The starting design is a 65-residue minibinder that lays its third strand along a strand of its target, a DUF4365 domain-containing protein from a Chloroflexota bacterium.

Starting binder: MKYYLLVRLAEDAEYDDLFDAFDDDDYNDNGYRLFEILAGDDEKIQEIIDRYAPLGAEFLELPRV

Target: MADASADRALSFVVEQLAQRDLMLFRPIGTSMEVDLAVRGGDGRYVEVRVRSAADGTRTFEVPRLRDRPNLFIVGVVWDGGAPSESWVLPAHVFDRFADGAPNGPRTLDLDADEAEPLGERLAVYKDRWALIAEFSKFHSTLSDPLALQVPLAMG

A model of the two together, with the target as the first chain:
Amino acid sequence: MADASADRALSFVVEQLAQRDLMLFRPIGTSMEVDLAVRGGDGRYVEVRVRSAADGTRTFEVPRLRDRPNLFIVGVVWDGGAPSESWVLPAHVFDRFADGAPNGPRTLDLDADEAEPLGERLAVYKDRWALIAEFSKFHSTLSDPLALQVPLAMG
Amino acid sequence: MKYYLLVRLAEDAEYDDLFDAFDDDDYNDNGYRLFEILAGDDEKIQEIIDRYAPLGAEFLELPRV
Repeated sequence: MADASADRALSFVVEQLAQRDLMLFRPIGTSMEVDLAVRGGDGRYVEVRVRSAADGTRTFEVPRLRDRPNLFIVGVVWDGGAPSESWVLPAHVFDRFADGAPNGPRTLDLDADEAEPLGERLAVYKDRWALIAEFSKFHSTLSDPLALQVPLAMG
Repeated sequence: MKYYLLVRLAEDAEYDDLFDAFDDDDYNDNGYRLFEILAGDDEKIQEIIDRYAPLGAEFLELPRV
């Protein structure tokens, strides 16, 4: 079973979200659709799927993506076995920029496009856990990177 | 102490009649139903699982710390 990097990524994401005093629900048994559910203060649930980048890459693969307004793909990038980046991507954003057929595997490569790498275009989603933690404040603008480029002033 | 069981409802299943049968739920608008259960009440937990699992629901829990 070659899931050690996936387990490490999930643990890291749980640690980051737990620091924000959120109710984090973990699947009982195996769930192919949801790794975590996060309950917000207004009773809305945010779904999280965690992906671990392959060693030496900033590339995330999702076997099948069903776009939902409350779903995030959270990608963890590694440096020397330690998490170095987290990418808090609304599923719609992942869907828009990922390669692959709609009903098949999807791949998002942050280093794609030599002139303007995708990671620079999507920088607003890097390490921005508030998008999940304060979902009710951001849900109307989550799919628009330009609308999210206003500096995050919330504590 | 309380145990929290979260039911993620299947999109294409009909749950309307089952929702009306539960007294101890905290329904929300994106297909989830939260149950607050007395810790150790395994009969209630099993009743909820038996009710929803055949309809394709998934189950999550708030881990105890």

Binder Phe59 and Glu61 pair backbone to backbone with target Ile28 and Arg26. Alongside, binder Leu6, Tyr32 and Leu34 cover a surface that includes target Phe25 and Tyr45. All structures and outcomes here come from computation, not from experiment. Each trial edits the running best, initially this design.

Trial 1 changes Ala39 to Val, Leu60 to Lys and Glu61 to Asn. Binder Ala39, in a loop, has no lasting target contact, Leu60 rests on target Phe25, Arg26, Pro27 and Ala37, and Glu61 pairs with target Arg26. Do these edits make a better binder?

Result: No, a far worse one is predicted. The variant cannot be placed reliably on the target. A charge in the largely nonpolar site of binder Leu60 is a plausible cause.

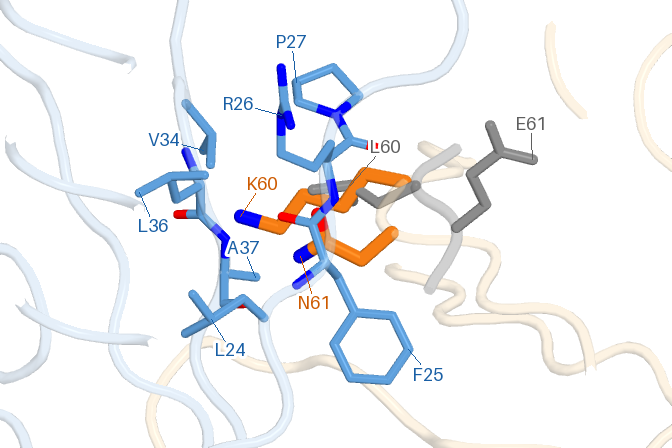
Leu60 to Lys and Glu61 to Asn, laid onto the earlier pose near target Phe25, Arg26 and Pro27, with old side chains gray, new ones orange and target residues blue. These views use one predicted model apiece and draw its polar contacts as dashes; the description keeps to bonds found in a majority of the models.

Trial 2 changes Leu60 to Met and Leu62 to Asp. Both leucines touch target Phe25 from the third strand, and Leu62 also meets target Met23 and Leu24. Would these edits likely compromise the binder's hold?

Result: Yes, the predicted hold weakens. The binder sits differently, and neither new residue keeps steady contact. Short, charged Asp probably suits this greasy patch poorly.

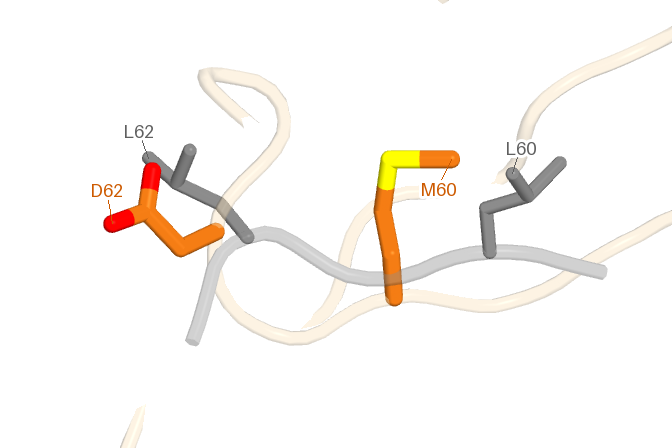
Leu60 to Met and Leu62 to Asp, with the earlier binder laid onto the new pose.

Trial 3 changes Leu5 to Val, Arg8 to Gln and Leu60 to Lys. On the first strand, Leu5 grazes target Ile28 and Arg8 forms a salt bridge with target Glu47, while Leu60 lies over target Phe25. Does binding drop?

Result: Yes, predicted binding drops sharply, and no dependable pose emerges. Binder Lys60 is again suspect, though removing the salt bridge may also matter.

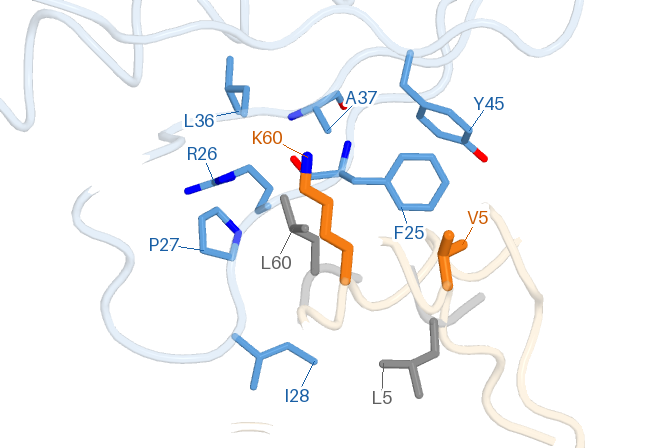
Leu60 to Lys and Leu5 to Val, laid onto the earlier pose near target Phe25, Pro27 and Ile28.

Trial 4 changes Asn30 to Leu, Glu61 to Asp and Leu62 to Tyr. Loop residue Asn30 hydrogen-bonds to the backbone of target Tyr45, Glu61 pairs with target Arg26, and Leu62 covers target Met23 to Phe25. Is binding increased, decreased or unchanged?

Result: Greatly decreased, in the prediction. Binder Leu30 touches target Tyr45 without the hydrogen bond, the pose shifts, and binder Tyr32 loses target Ala37, Tyr45 and Glu47. The missing bond or the bulkier Tyr62 may unsettle the binder.

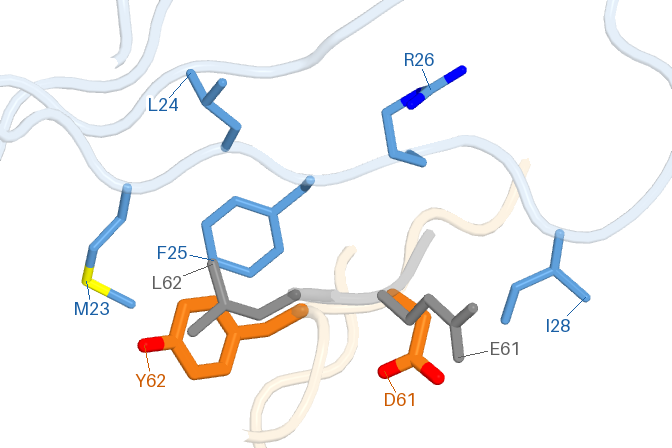
Glu61 to Asp and Leu62 to Tyr, beside target Met23, Phe25, Arg26 and Ile28.

Trial 5 changes Asn30 to Asp and Glu61 to Arg. The old residues bond to the backbone of target Tyr45 and Arg26, respectively. Does this pair make a better binder?

Result: No, the computed binding is much weaker. Binder Asp30 keeps its hydrogen bond and adds a salt bridge to target Arg44, and Arg61 preserves the strand pairing. Those contacts do not explain the loss, but binder Arg61 may repel target Arg26.

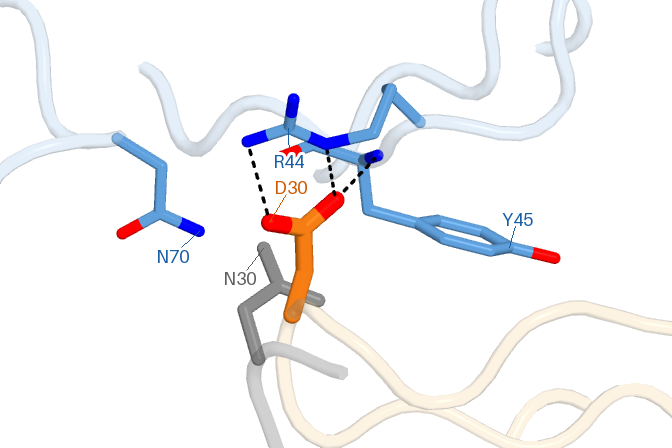
Asn30 to Asp, with target Arg44, Tyr45 and Asn70.

Trial 6 changes Arg8 to Asp, Asn30 to Leu and Glu58 to Leu. Arg8 pairs with target Glu47, Asn30 bonds to target Tyr45, and Glu58, on the third strand, brushes target Ser31 to Glu33. Would the hold likely suffer?

Result: Yes, it is expected to suffer badly. The variant finds no clear placement, perhaps because binder Asp8 would face the like charge of target Glu47.

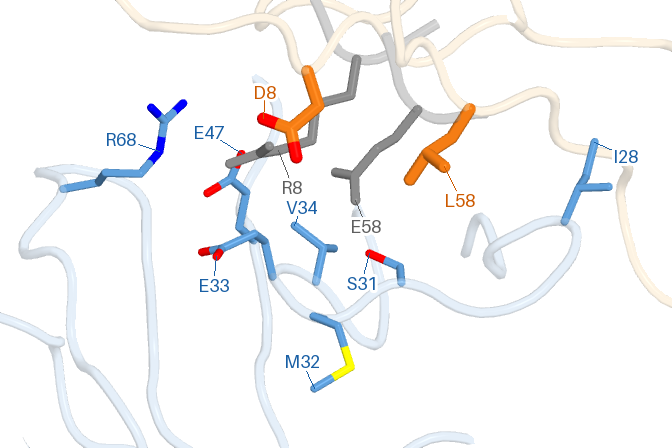
Arg8 to Asp and Glu58 to Leu, laid onto the earlier pose near target Met32, Glu47 and Arg68.

Trial 7 changes Leu34 to Ala and Leu62 to Ala. Leu34, on the second strand, lies against target Phe25 and Arg39, and Leu62 against target Met23 to Phe25. Does binding drop in this variant?

Result: Yes, modelled binding drops. Binder Ala34 only skims target Arg39 and Tyr45, and Ala62 reaches just target Phe25. The small methyl groups probably leave this surface less well covered.

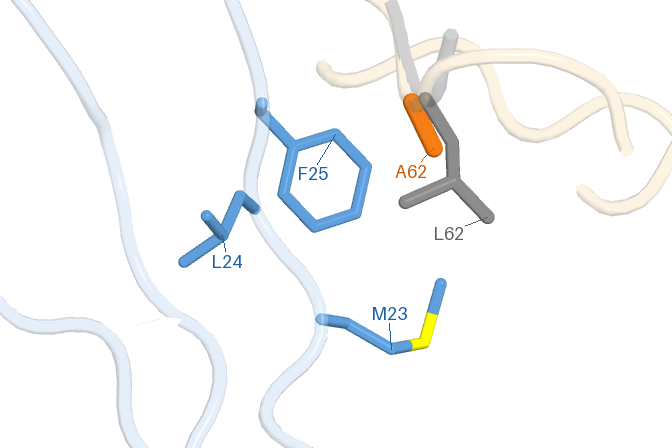
Leu62 to Ala, with target Met23, Leu24 and Phe25.

Trial 8 changes Leu5 to Ile and Arg8 to Met. Leu5 hardly meets target Ile28, while Arg8 bridges to target Glu47 but lies near the positive target Arg68. Is binding increased, decreased or unchanged?

Result: Decreased, by a large predicted margin. Binder Ile5 remains marginal, Met8 touches target Val34 and Glu47, and binder Tyr32 leaves target Ala37. The salt bridge seems worth more than relief from the nearby like charge.

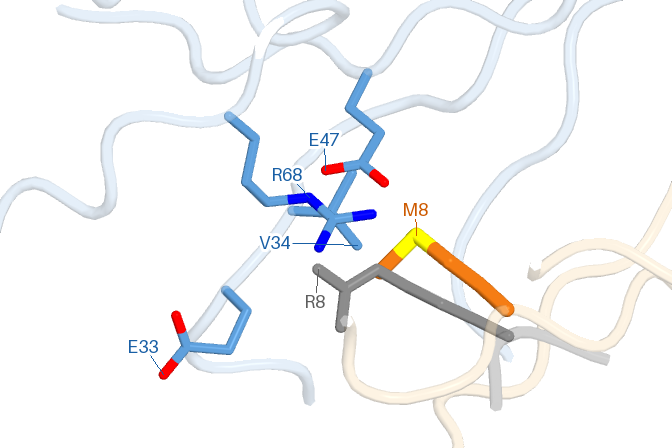
Arg8 to Met, with target Val34, Glu47 and Arg68.

Trial 9 changes Asn30 to Asp, Leu60 to Phe and Pro63 to Ile. Asn30 bonds to target Tyr45, Leu60 sits among target Phe25, Pro27 and Ala37, and Pro63, just past the third strand, leans on target Arg26. Do these edits make a better binder?

Result: Yes, they are predicted to, and all three enter the running best. Binder Asp30 gains a salt bridge with target Arg44, and Phe60 extends to target Val34. Binder Ile63 touches target Val14 and Leu24 to Arg26, forming a backbone hydrogen bond with target Leu24, and binder Val65 reaches target Ala18. Proline lacks a backbone NH, so replacing it plausibly lengthens the strand pairing, while Phe may fill its site better. No single edit can take the credit.

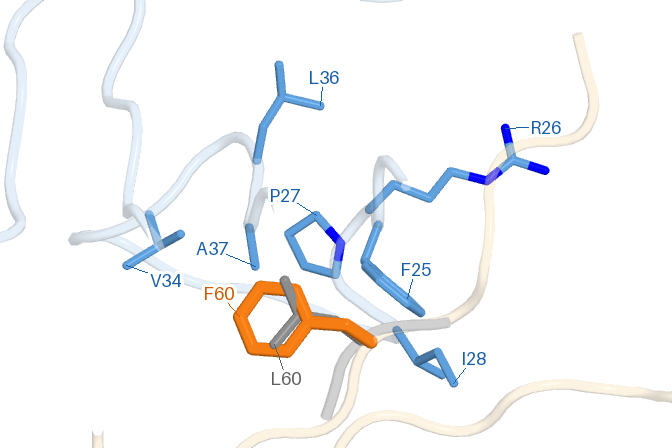
Leu60 to Phe, with target Phe25, Pro27, Val34 and Ala37.

Trial 10 changes Asp30 to Ser, Glu61 to Leu and Ile63 to Gln. In the running best, Asp30 and Glu61 form salt bridges with target Arg44 and Arg26, and Ile63 pairs with target Leu24. Would these edits likely loosen the hold?

Result: Yes, the computed hold is far weaker. Binder Ser30 disengages and the strand slips, so that Leu61 pairs with target Ile28 and Gln63 with target Arg26. The lost salt bridges and nonpolar Ile may have helped keep the strands in register.

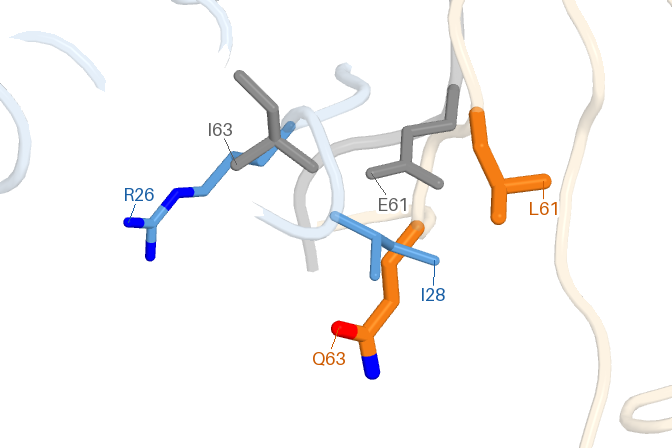
Ile63 to Gln and Glu61 to Leu near target Arg26 and Ile28, with the earlier binder laid onto the new pose.

Trial 11 changes Leu18 to Val and Leu62 to Lys. Leu18, in the first helix, makes no consistent target contact, and Leu62 now rests on target Met23 and Phe25. Does binding drop?

Result: No, predicted binding climbs, and both edits join the running best. Binder Val18 stays out of the interface and Lys62 touches the same partners, so the contacts leave the gain unexplained. Lysine's long carbon chain may stand in for leucine while its charged tip reaches water.

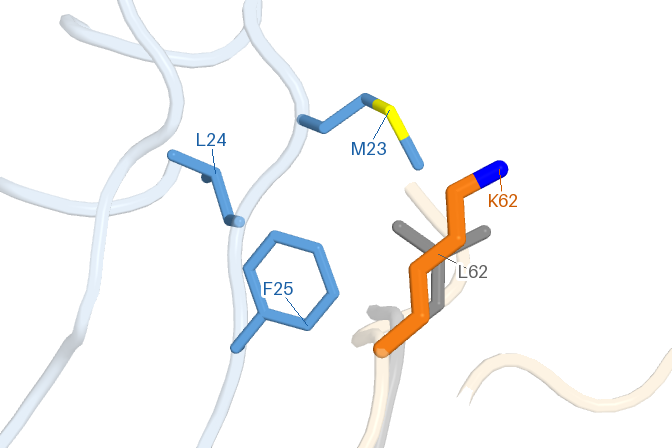
Leu62 to Lys, with target Met23, Leu24 and Phe25.

Trial 12 changes Glu58 to Asn and Glu61 to Lys. Glu58 now touches target Met32, and Glu61 forms a salt bridge with target Arg26. Is binding increased, decreased or unchanged?

Result: Decreased, as modelled. Binder Asn58 still meets target Met32, while Lys61 keeps the backbone bond but loses the salt bridge. Reversing the charge beside target Arg26 is the likelier cause.

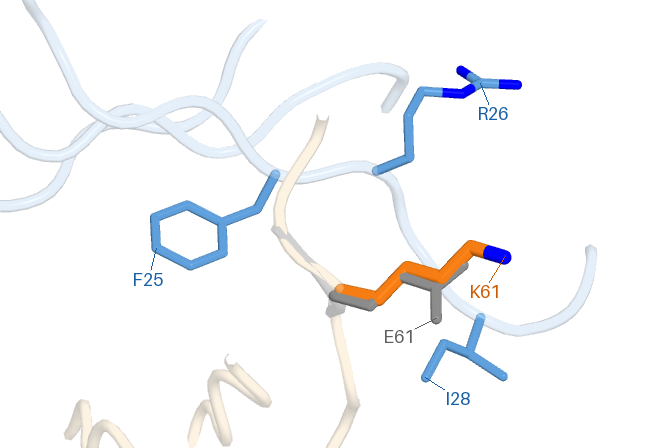
Glu61 to Lys, with target Phe25, Arg26 and Ile28.

Trial 13 changes Tyr32 to Arg, Phe59 to His and Lys62 to Ala. Tyr32, on the second strand, rests on target Tyr45 and hydrogen-bonds to target Glu47 and Asn70. Phe59 lies along target Ile28, and Lys62 across target Met23 and Phe25. Is this a better binder?

Result: No, it is predicted to be much worse. Binder Arg32 forms a salt bridge with target Glu47 but loses target Asn70, His59 retains its contacts, and Ala62 loses target Met23. The new charge pair apparently cannot offset the reduced packing.

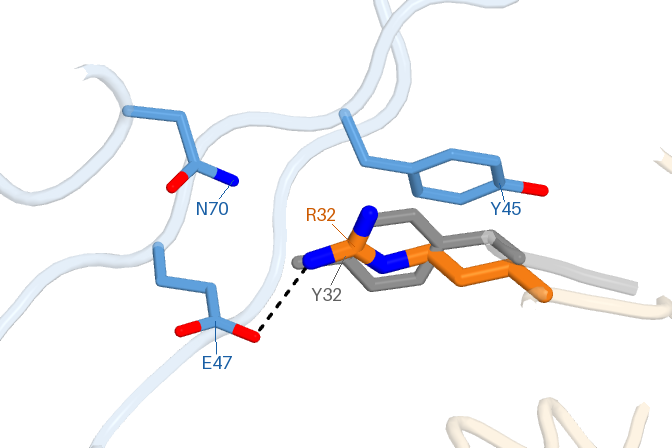
Tyr32 to Arg, with target Tyr45, Glu47 and Asn70.

Trial 14 changes Asn28 to Pro and Phe59 to Trp. Binder Asn28 touches target Tyr45 from a loop, and Phe59 pairs with target Ile28. Would these edits likely compromise the hold?

Result: Yes, a weaker hold is expected. Binder Trp59 keeps the same contacts, but Pro28 leaves target Tyr45 and binder Tyr32 loses its bond to target Asn70. Rigid proline may reshape the loop, although the larger ring could contribute.

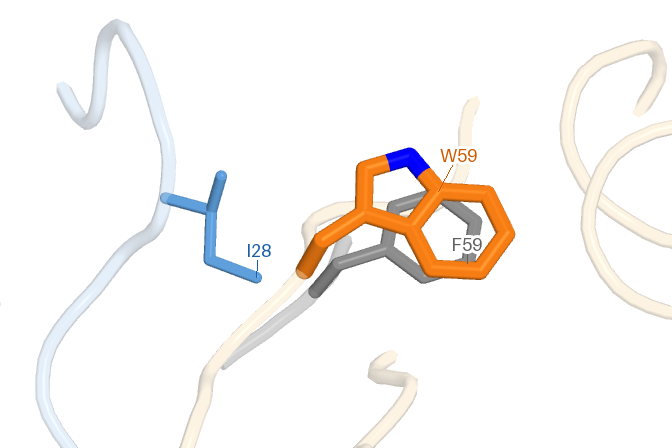
Phe59 to Trp, beside target Ile28.

Trial 15 changes Phe60 to His, Glu61 to Gly and Lys62 to Gln. Phe60 now spans target Phe25 to Pro27, Met32, Ala37 and Glu47. Glu61 bridges to target Arg26, and Lys62 covers target Met23 and Phe25. Does binding drop?

Result: Yes, computed binding falls steeply. Binder His60 retains only target Phe25 to Pro27, Gly61 only its backbone bond, and Gln62 only target Phe25. Strand pairing seems to need support from the side chains.

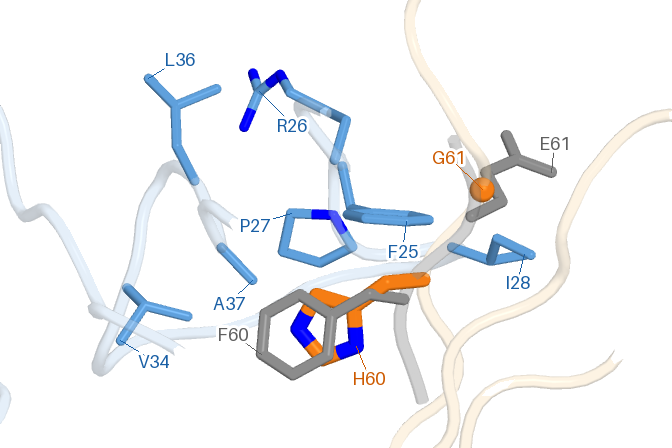
Phe60 to His and Glu61 to Gly, with target Phe25, Arg26, Pro27 and Ala37.

Trial 16 changes Asp30 to Asn, Phe60 to Lys and Ile63 to Leu. Asp30 bridges to target Arg44, Phe60 fills the site around target Pro27 and Ala37, and Ile63 pairs with target Leu24. Is binding increased, decreased or unchanged?

Result: Strongly decreased, by prediction. Binder Asn30 trades the salt bridge for a bond to the backbone of target Tyr45, Lys60 loses target Met32 and Glu47, and Leu63 keeps its pairing. Partly burying the lysine charge is a likely cost.

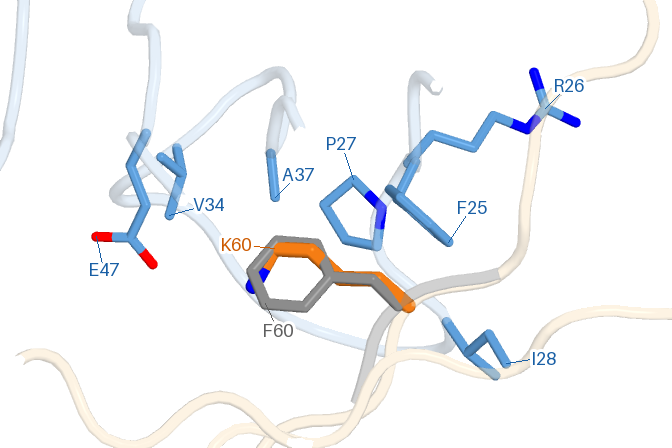
Phe60 to Lys, with target Phe25, Pro27, Ala37 and Glu47.

The overall best comes from trial 11 and is predicted to bind better than the start. It carries Leu18 to Val, Asn30 to Asp, Leu60 to Phe, Leu62 to Lys and Pro63 to Ile.

Final binder: MKYYLLVRLAEDAEYDDVFDAFDDDDYNDDGYRLFEILAGDDEKIQEIIDRYAPLGAEFFEKIRV

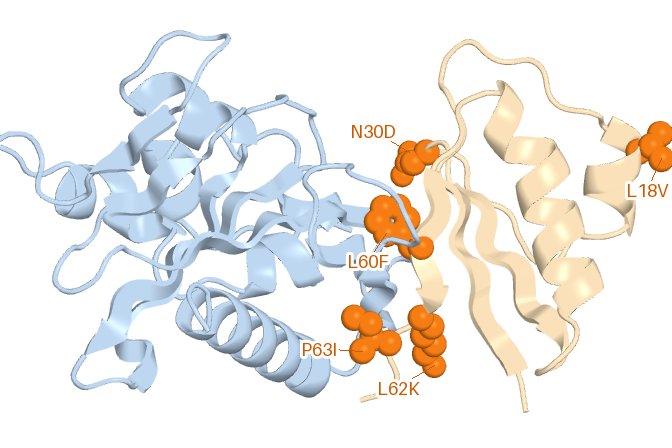
The final complex, with the target pale blue, the binder pale orange and side chains that differ from the start as orange spheres.

Because every trial combines edits, preferences at single positions are inferences. The predictions favor a binder whose positions 59, 61 and 63 pair with the backbone of target Ile28, Arg26 and Leu24. Along that stretch they favor Phe at 59 and 60, a long side chain such as Lys at 62 to cover target Met23 and Phe25, and a nonpolar residue with a backbone NH, such as Ile, at 63. Binder Leu6, Tyr32 and Leu34 complete the cover over target Phe25 and Tyr45.

Around this core, the predictions favor complementary charges: binder Arg8 for target Glu47, binder Asp30 for target Arg44, and binder Glu61 for target Arg26. They disfavor binders that put Lys or His at 60, place a positive charge at 61, shorten 62 to Ala or Asp, or give up Arg8, Tyr32 or Glu61.